The target is a cell wall-binding protein from Alphaproteobacteria.

Target sequence: MSLRDRYEAAVRGLTDRVAALRCAGLPPEAIARTVHAERRRLALLYKSLTPEPYRSRIAARTIRVYGNPQGPSIAFLRAQGKTWEAIIEGATRPGPPVGLDAEER

Starting nanobody, numbered sequentially along its chain: QVQLVESGGGVVQPGRSLRLSCAASGFISNVLFDGWYRQAPGKQRELVASILTAEGFKNYADSVKGRFTISRDNSKNTMYLQMNSLKPEDTAVYYCATLTINYSGPGDKLHWGQGTQVTVSS

A model of the two together, with the target as the first chain:
Amino acid sequence: MSLRDRYEAAVRGLTDRVAALRCAGLPPEAIARTVHAERRRLALLYKSLTPEPYRSRIAARTIRVYGNPQGPSIAFLRAQGKTWEAIIEGATRPGPPVGLDAEER
Amino acid sequence: QVQLVESGGGVVQPGRSLRLSCAASGFISNVLFDGWYRQAPGKQRELVASILTAEGFKNYADSVKGRFTISRDNSKNTMYLQMNSLKPEDTAVYYCATLTINYSGPGDKLHWGQGTQVTVSS
Repeated sequence: MSLRDRYEAAVRGLTDRVAALRCAGLPPEAIARTVHAERRRLALLYKSLTPEPYRSRIAARTIRVYGNPQGPSIAFLRAQGKTWEAIIEGATRPGPPVGLDAEER
Repeated sequence: QVQLVESGGGVVQPGRSLRLSCAASGFISNVLFDGWYRQAPGKQRELVASILTAEGFKNYADSVKGRFTISRDNSKNTMYLQMNSLKPEDTAVYYCATLTINYSGPGDKLHWGQGTQVTVSS
């Protein structure tokens, strides 16, 4: 299983976590903050395991796009007009980490 | 195995305060949030207050905002619910709950205490 496949499987697990949080009765803001933080953690971990030169290239692009190496913040997404539900959807959507487009591997 | 034990319930007059405690015993790790639920006779259990572990972000039901405060003392593995300005409609069995994460796969699990009675009457 490739590094990307392991990352995408972990991201799919966030959908189950959202379901558990909804069943527990948490409001959308709390759910969004939780799974967004998890997605950023997973993205940073995946980048740390990516070999050079790809790791440096990804880090530079992430900073260029979001102004920080960790990817979009809650504040950034809210400033773009994202609802809490849109943030949840974005955090759980399958795909590469922020700054790792499909062409990177 | 996780055991949650509530304490601090009782009978009080309207307008008074109570502080509920929830002590956790056994091996608790990977906590996603702690919360307090309540169930009045003939009603469904409802989430009253919660606190997220990662950010300490707190949420309250509209009916208790401004009157109830959730907090946690990590050194004692205990969470609290401070209930001020109590009303007869706050009468219920109060349960603490903890959601734990399974990072190795599916199976996030919600753990419940046995409950403590709070009665607000004159």

All structures and binding effects here are computed by a model, not measured.

The first trial, F33L, ranks worse than the starting design. The binder's Phe33, in CDR1, rests against a hydrophobic patch formed by the target's Leu21, Ala24 and Leu26. Leucine is also nonpolar but smaller, so it may cover that patch less well in this setting, although the variant has no reliable pose to check. The starting nanobody remains the working design.

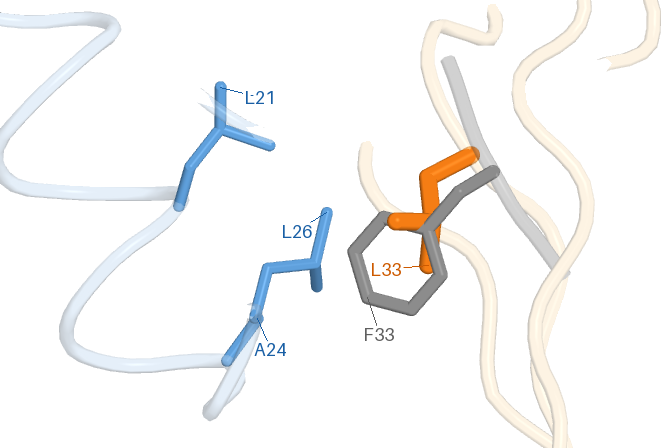
F33L beside the target's Leu21, Ala24 and Leu26, with the old side chain in gray, the new one in orange and target residues in blue. The close-ups each come from a single predicted structure, whose polar contacts are dashed; the text follows the consensus of the predictions, so the two can differ.

F57N is predicted to be deleterious. In CDR2, the binder's Phe57 lies against the target's Glu29, Ala30 and Arg33. The variant cannot be placed with confidence, but a short, polar asparagine is probably a poor replacement for the ring's broad packing surface.

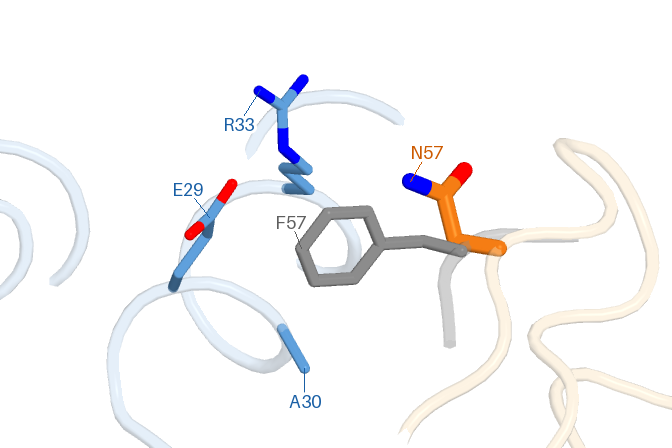
F57N with the target's Glu29, Ala30 and Arg33.

F33I+L52Q+E55Y+N102E comes out neutral in the prediction. Originally, the binder's Phe33 covers the hydrophobic patch, Leu52 meets target Ala30, and Glu55 forms a salt bridge with target Arg33. The variant sits elsewhere: Ile33 touches the target's Phe76 and Gln80, Gln52 also touches Phe76, and Tyr55 meets the target's Arg64 and Val65. Binder position 102 has no lasting contact in either design. A similar ranking can thus conceal a different pose. The working design stays as it is.

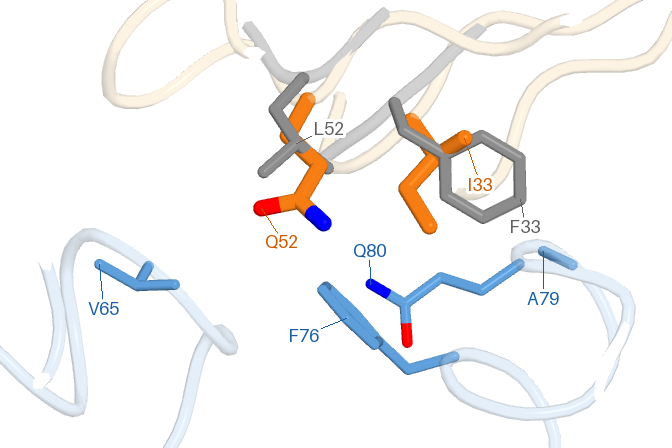
F33I and L52Q near the target's Val65, Phe76, Ala79 and Gln80, with the old binder laid onto the new pose.

L32T brings a predicted loss. The binder's Leu32, in CDR1, leans on the target's Arg17 and Leu21. Leucine suits both, since arginine has a nonpolar stem beneath its charged tip. The shorter, more polar threonine may give up that packing, though its placement is uncertain.

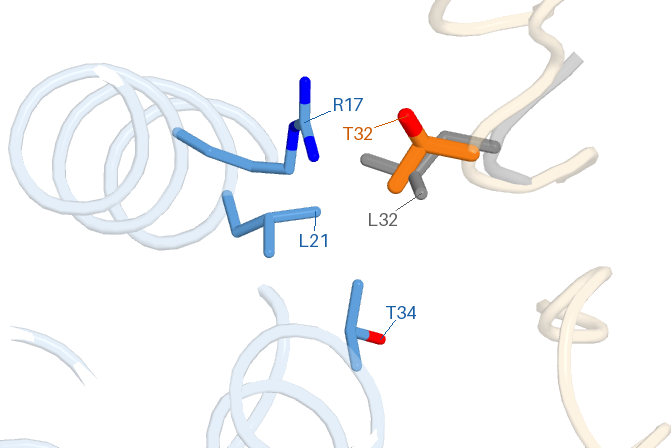
L32T with the target's Arg17, Leu21 and Thr34.

With F33H, the design ranks worse. Histidine keeps a flat ring where phenylalanine meets the target's Leu21, Ala24 and Leu26, but adds polar nitrogens that those side chains cannot hydrogen-bond with. No dependable pose emerges; the likely lesson is that a ring alone does not satisfy this patch.

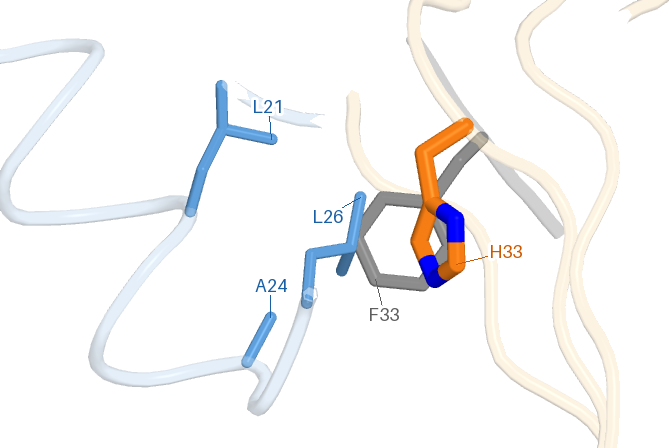
F33H beside the target's Leu21, Ala24 and Leu26.

The pair E55Y+I101Y is predicted to be harmful. It removes the charge that links the binder's Glu55 to target Arg33, and puts a bulkier ring in CDR3 where Ile101 touches target Arg17. Either substitution could be responsible, and the modelled complex is too uncertain to tell them apart.

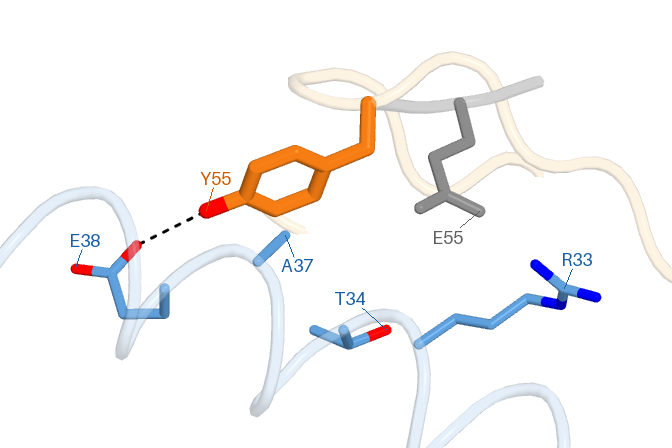
E55Y with the target's Arg33, Thr34, Ala37 and Glu38.

F33V ranks worse. Valine is hydrophobic but short and branched near the backbone, so it plausibly cannot span the target's Leu21, Ala24 and Leu26 as phenylalanine does. Its own contacts are unresolved.

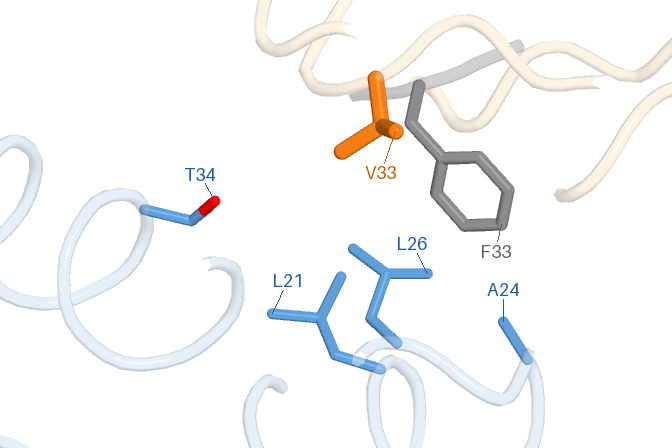
F33V among the target's Leu21, Ala24, Leu26 and Thr34.

For L32H+N102Q, the prediction is a loss. The binder's Leu32 contacts the target's Arg17 and Leu21, whereas its Asn102 has no regular partner. That makes the more polar histidine the likelier cause, but with two substitutions and no trustworthy pose, this is only an inference.

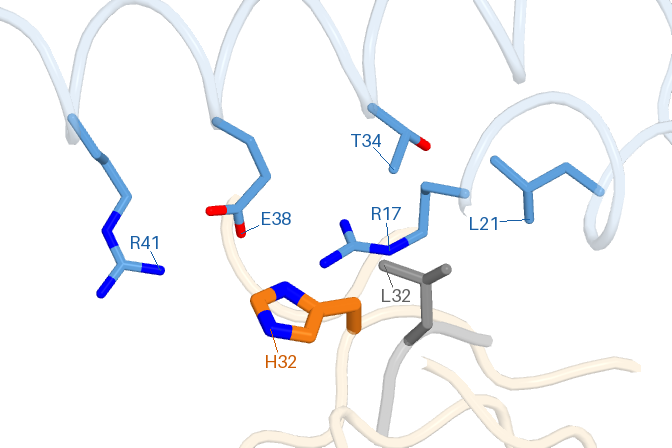
L32H with the target's Arg17, Leu21, Thr34, Glu38 and Arg41.

L32Y+F33S+F57L+N59R is predicted to be deleterious. All four original residues touch the target: Leu32 and Phe33 around its Leu21, Phe57 along the helix carrying its Ala30, and Asn59 at its Pro27. A small, polar serine facing the hydrophobic patch looks costly, but the variant finds no clear placement and no single substitution can be blamed. The starting nanobody is still the working design.

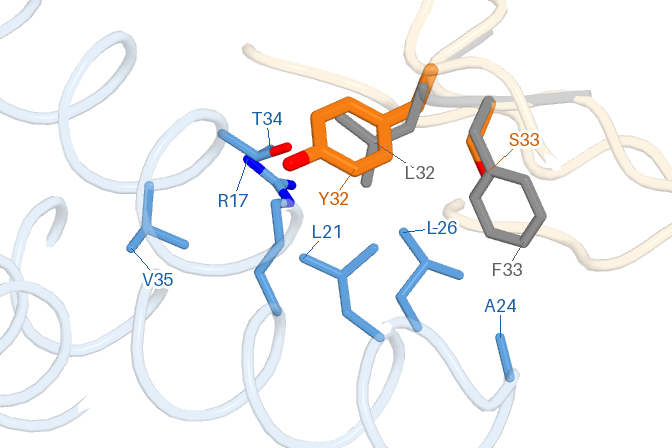
L32Y and F33S, laid onto the earlier design's pose, near target residues including Arg17, Leu21, Ala24 and Leu26.

A54R+I101K ranks better. The binder's Ala54 has no steady contact, and the arginine replacing it comes near the target's Arg41, another positive charge. Lys101 only grazes target Arg17, which Ile101 had rested against. Neither local change explains the gain. It may come from new packing elsewhere, as the binder's Leu52 and Glu55 reach target Thr34 and its Leu99 meets target Leu21. Both substitutions enter the working design.

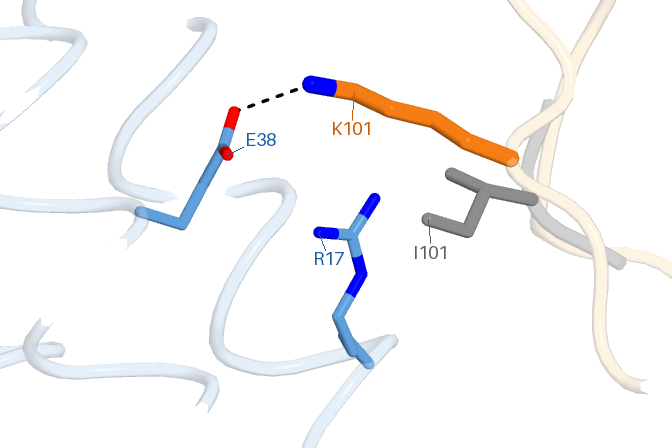
I101K with the target's Arg17 and Glu38.

L32I+F33N+S50G+D108Q produces a large predicted loss. In the working design, Leu32 touches target Arg17, Asp108 forms a salt bridge with that same arginine, Phe33 covers the hydrophobic patch, and Ser50 just brushes target Leu26. The variant has no credible pose. Placing a polar amide at the patch while disturbing both contacts to Arg17 may be too much at once.

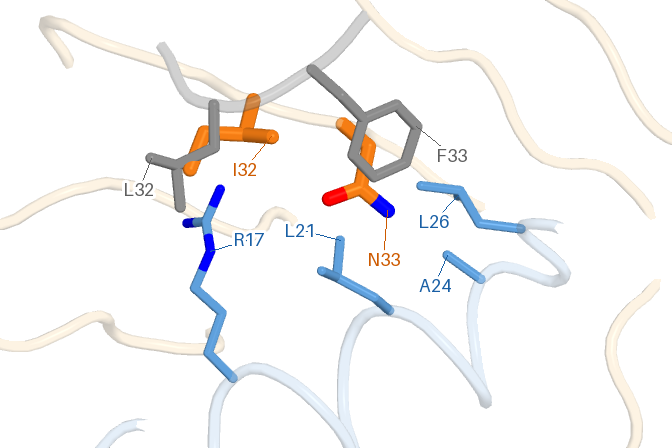
F33N and L32I beside the target's Arg17, Leu21, Ala24 and Leu26.

E55F+T100G ranks worse. The binder's Glu55 now lies against the target's Thr34 and Ala37, while phenylalanine there meets Ala37 and Glu38. Binder position 100 makes no stable contact before or after. The pose shifts, and the binder's Phe57 loses its packing with target Glu29 and Ala30, which may outweigh whatever the new ring adds. The pair is not kept.

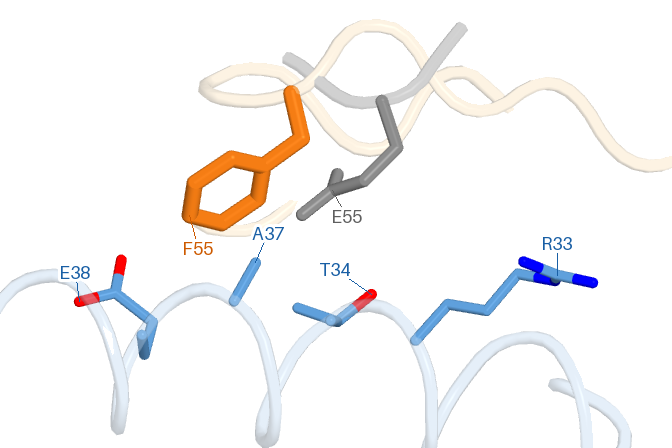
E55F with the target's Arg33, Thr34, Ala37 and Glu38.

F33L+L52I+T100G+D108F is predicted to be beneficial. Leu33 retains only target Leu26 from the patch, Ile52 keeps target Thr34 but leaves Ala30, and Gly100 has no steady partner. In CDR3, Phe108 trades the salt bridge with target Arg17 for packing against Arg17 and Ala20. The pose shifts: the binder's Phe57 moves from target Glu29 and Ala30 to Thr34 and Ala37, while its Glu55 leaves Thr34 and approaches target Glu38.

F33L was a predicted loss alone, so its companions or the altered setting apparently make up for it. No one substitution can take the credit, and all four join the working design.

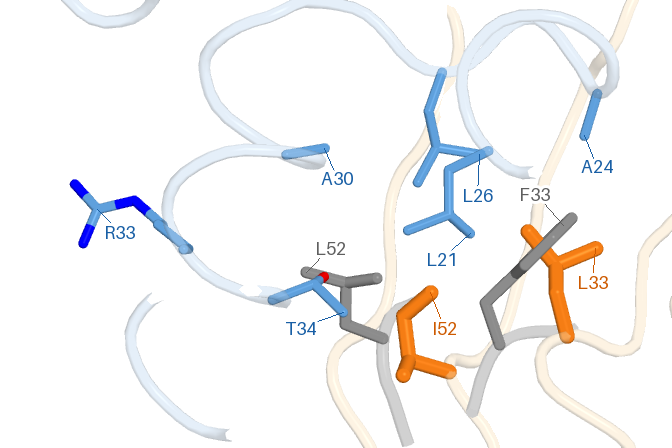
L52I and F33L with the target's Leu21, Ala24, Leu26, Ala30, Arg33 and Thr34.

S104G is predicted to be harmless, ranking about the same. Neither serine nor glycine at this CDR3 position holds a contact with the target, which fits the lack of change. The working design keeps Ser104.

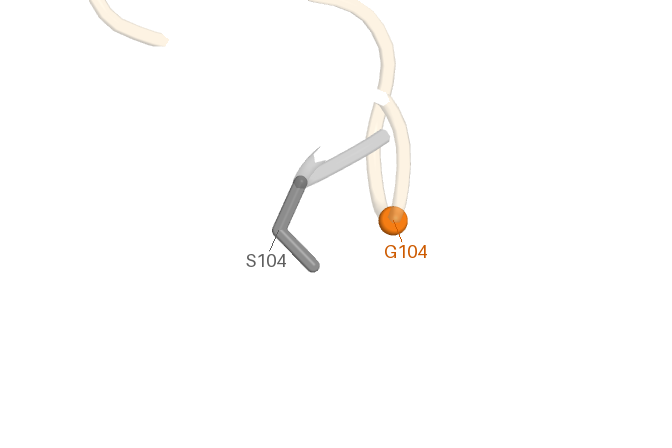
S104G, with no target residue close enough to be drawn.

L33E ranks far worse. The binder's Leu33 sits against target Leu26, and glutamate would bring a charge to that nonpolar surface. Although the variant's pose is unresolved, the cost of stripping water from a carboxylate with no partner is a likely explanation.

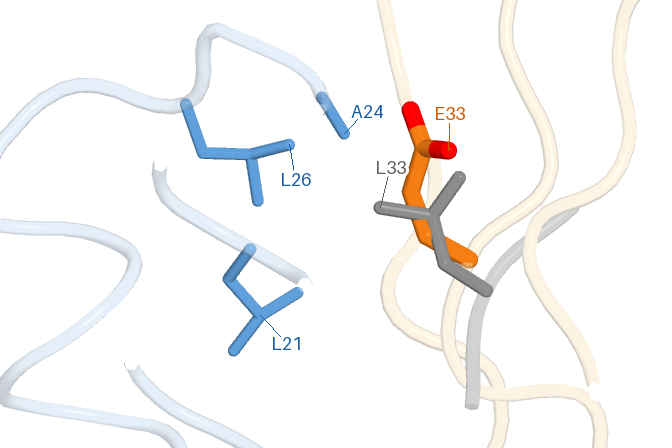
L33E beside the target's Leu21, Ala24 and Leu26.

L32E+E55Q+F57Y+L110D is predicted to be strongly deleterious. Two binder leucines become acids: Leu32, which lies against target Arg17, and Leu110, which skims target Cys23 and Ala24. Glu55 loses the charge that sits near target Glu38 but also forms a salt bridge with target Arg41. Phe57 gains a hydroxyl where it meets the target's Arg33, Thr34 and Ala37. Charging two nonpolar contacts is a plausible cause, but there is no reliable structure to divide the blame.

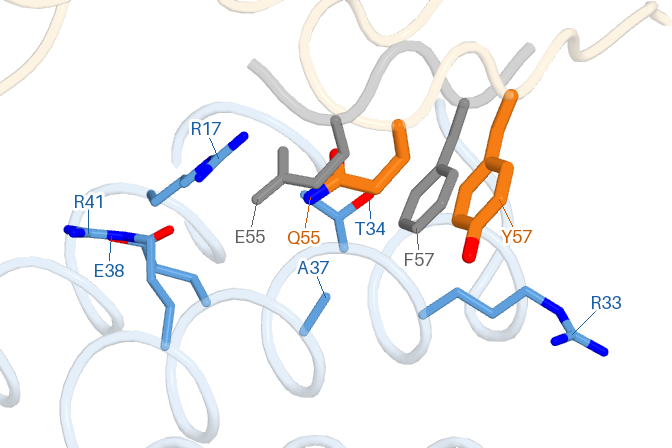
E55Q and F57Y with the target's Arg17, Arg33, Thr34, Ala37, Glu38 and Arg41.

E55F on its own gives a predicted gain. The binder gives up its salt bridge with target Arg41, but also sheds a negative charge next to target Glu38, and the ring settles against Ala37 and Glu38. Elsewhere, its Leu33 picks up target Leu21 and its Leu110 closes on target Ala24. Better packing and less repulsion probably outweigh the lost ion pair. The earlier loss with E55F+T100G came in a different sequence, suggesting that this ring's value depends on its surroundings. Phe55 is carried forward.

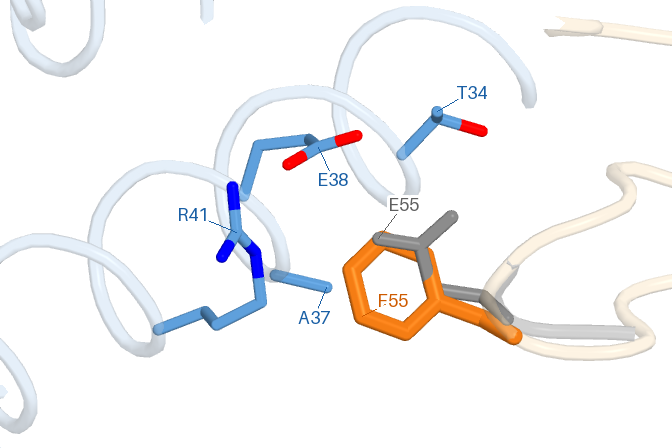
E55F with the target's Thr34, Ala37, Glu38 and Arg41.

F108W ranks about the same. Tryptophan preserves phenylalanine's contacts with the target's Arg17 and Ala20 and extends to Asp16, while the binder's Leu32 gains a contact with target Leu21. The added contacts bring no clear predicted benefit, perhaps because phenylalanine already covers the useful surface. Phe108 stays.

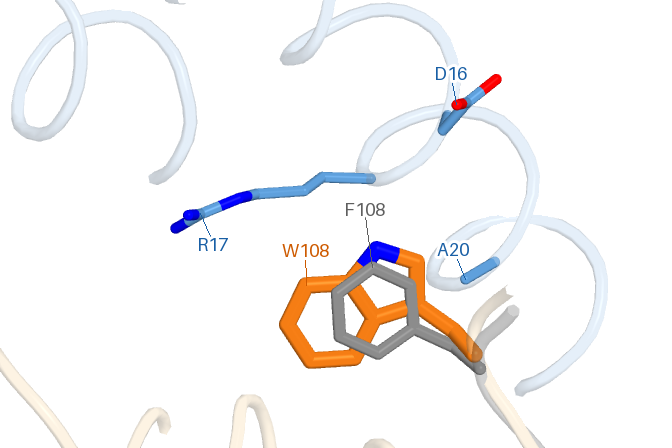
F108W with the target's Asp16, Arg17 and Ala20.

The best design overall carries F33L+L52I+A54R+E55F+T100G+I101K+D108F. It ranks far better than the start, and its interface is predicted with confidence.

Final sequence: QVQLVESGGGVVQPGRSLRLSCAASGFISNVLLDGWYRQAPGKQRELVASIITRFGFKNYADSVKGRFTISRDNSKNTMYLQMNSLKPEDTAVYYCATLGKNYSGPGFKLHWGQGTQVTVSS

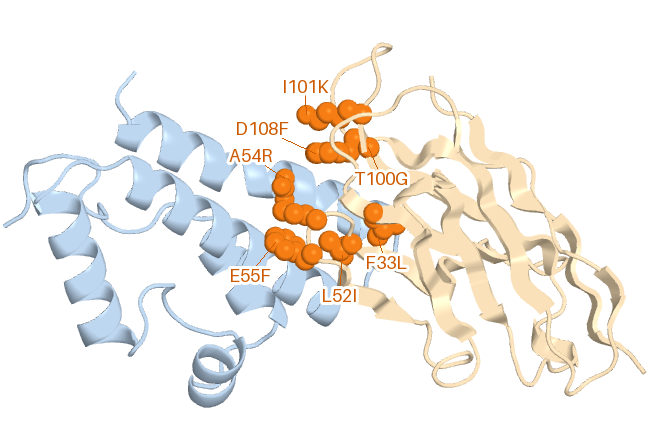
The whole final complex, with the target in pale blue, the binder in pale orange and the side chains that differ from the start as orange spheres.

Against this target, the predictions favor a largely hydrophobic binder surface spread over two helices and the loop between them. Along the first helix and the loop, the binder's Leu33, Leu47, Leu99 and Leu110 together cover the target's Ala20, Leu21, Ala24, Gly25 and Leu26. The binder's Tyr37 hydrogen-bonds to the backbone of target Ala24, and its Asn59 meets target Pro27 and Ala30. Even the target's charged Arg17 is met by nonpolar packing, from leucine at binder position 32 and an aromatic ring at 108, where phenylalanine and tryptophan do about equally well.

On the second helix, the favored arrangement has isoleucine at binder position 52 and phenylalanines at 55 and 57, covering the target's Arg33, Thr34, Ala37 and Glu38. The binder's Arg54 adds a salt bridge with that Glu38, though it also lies near target Arg17 and Arg41 and is never tested alone.

The predictions disfavor polar replacements at binder positions 32, 33 and 57, most clearly an acid at 33. They also caution against judging a substitution apart from its setting: Leu33 and Phe55 each appear in a variant that ranks worse, and both belong to the design that ranks best.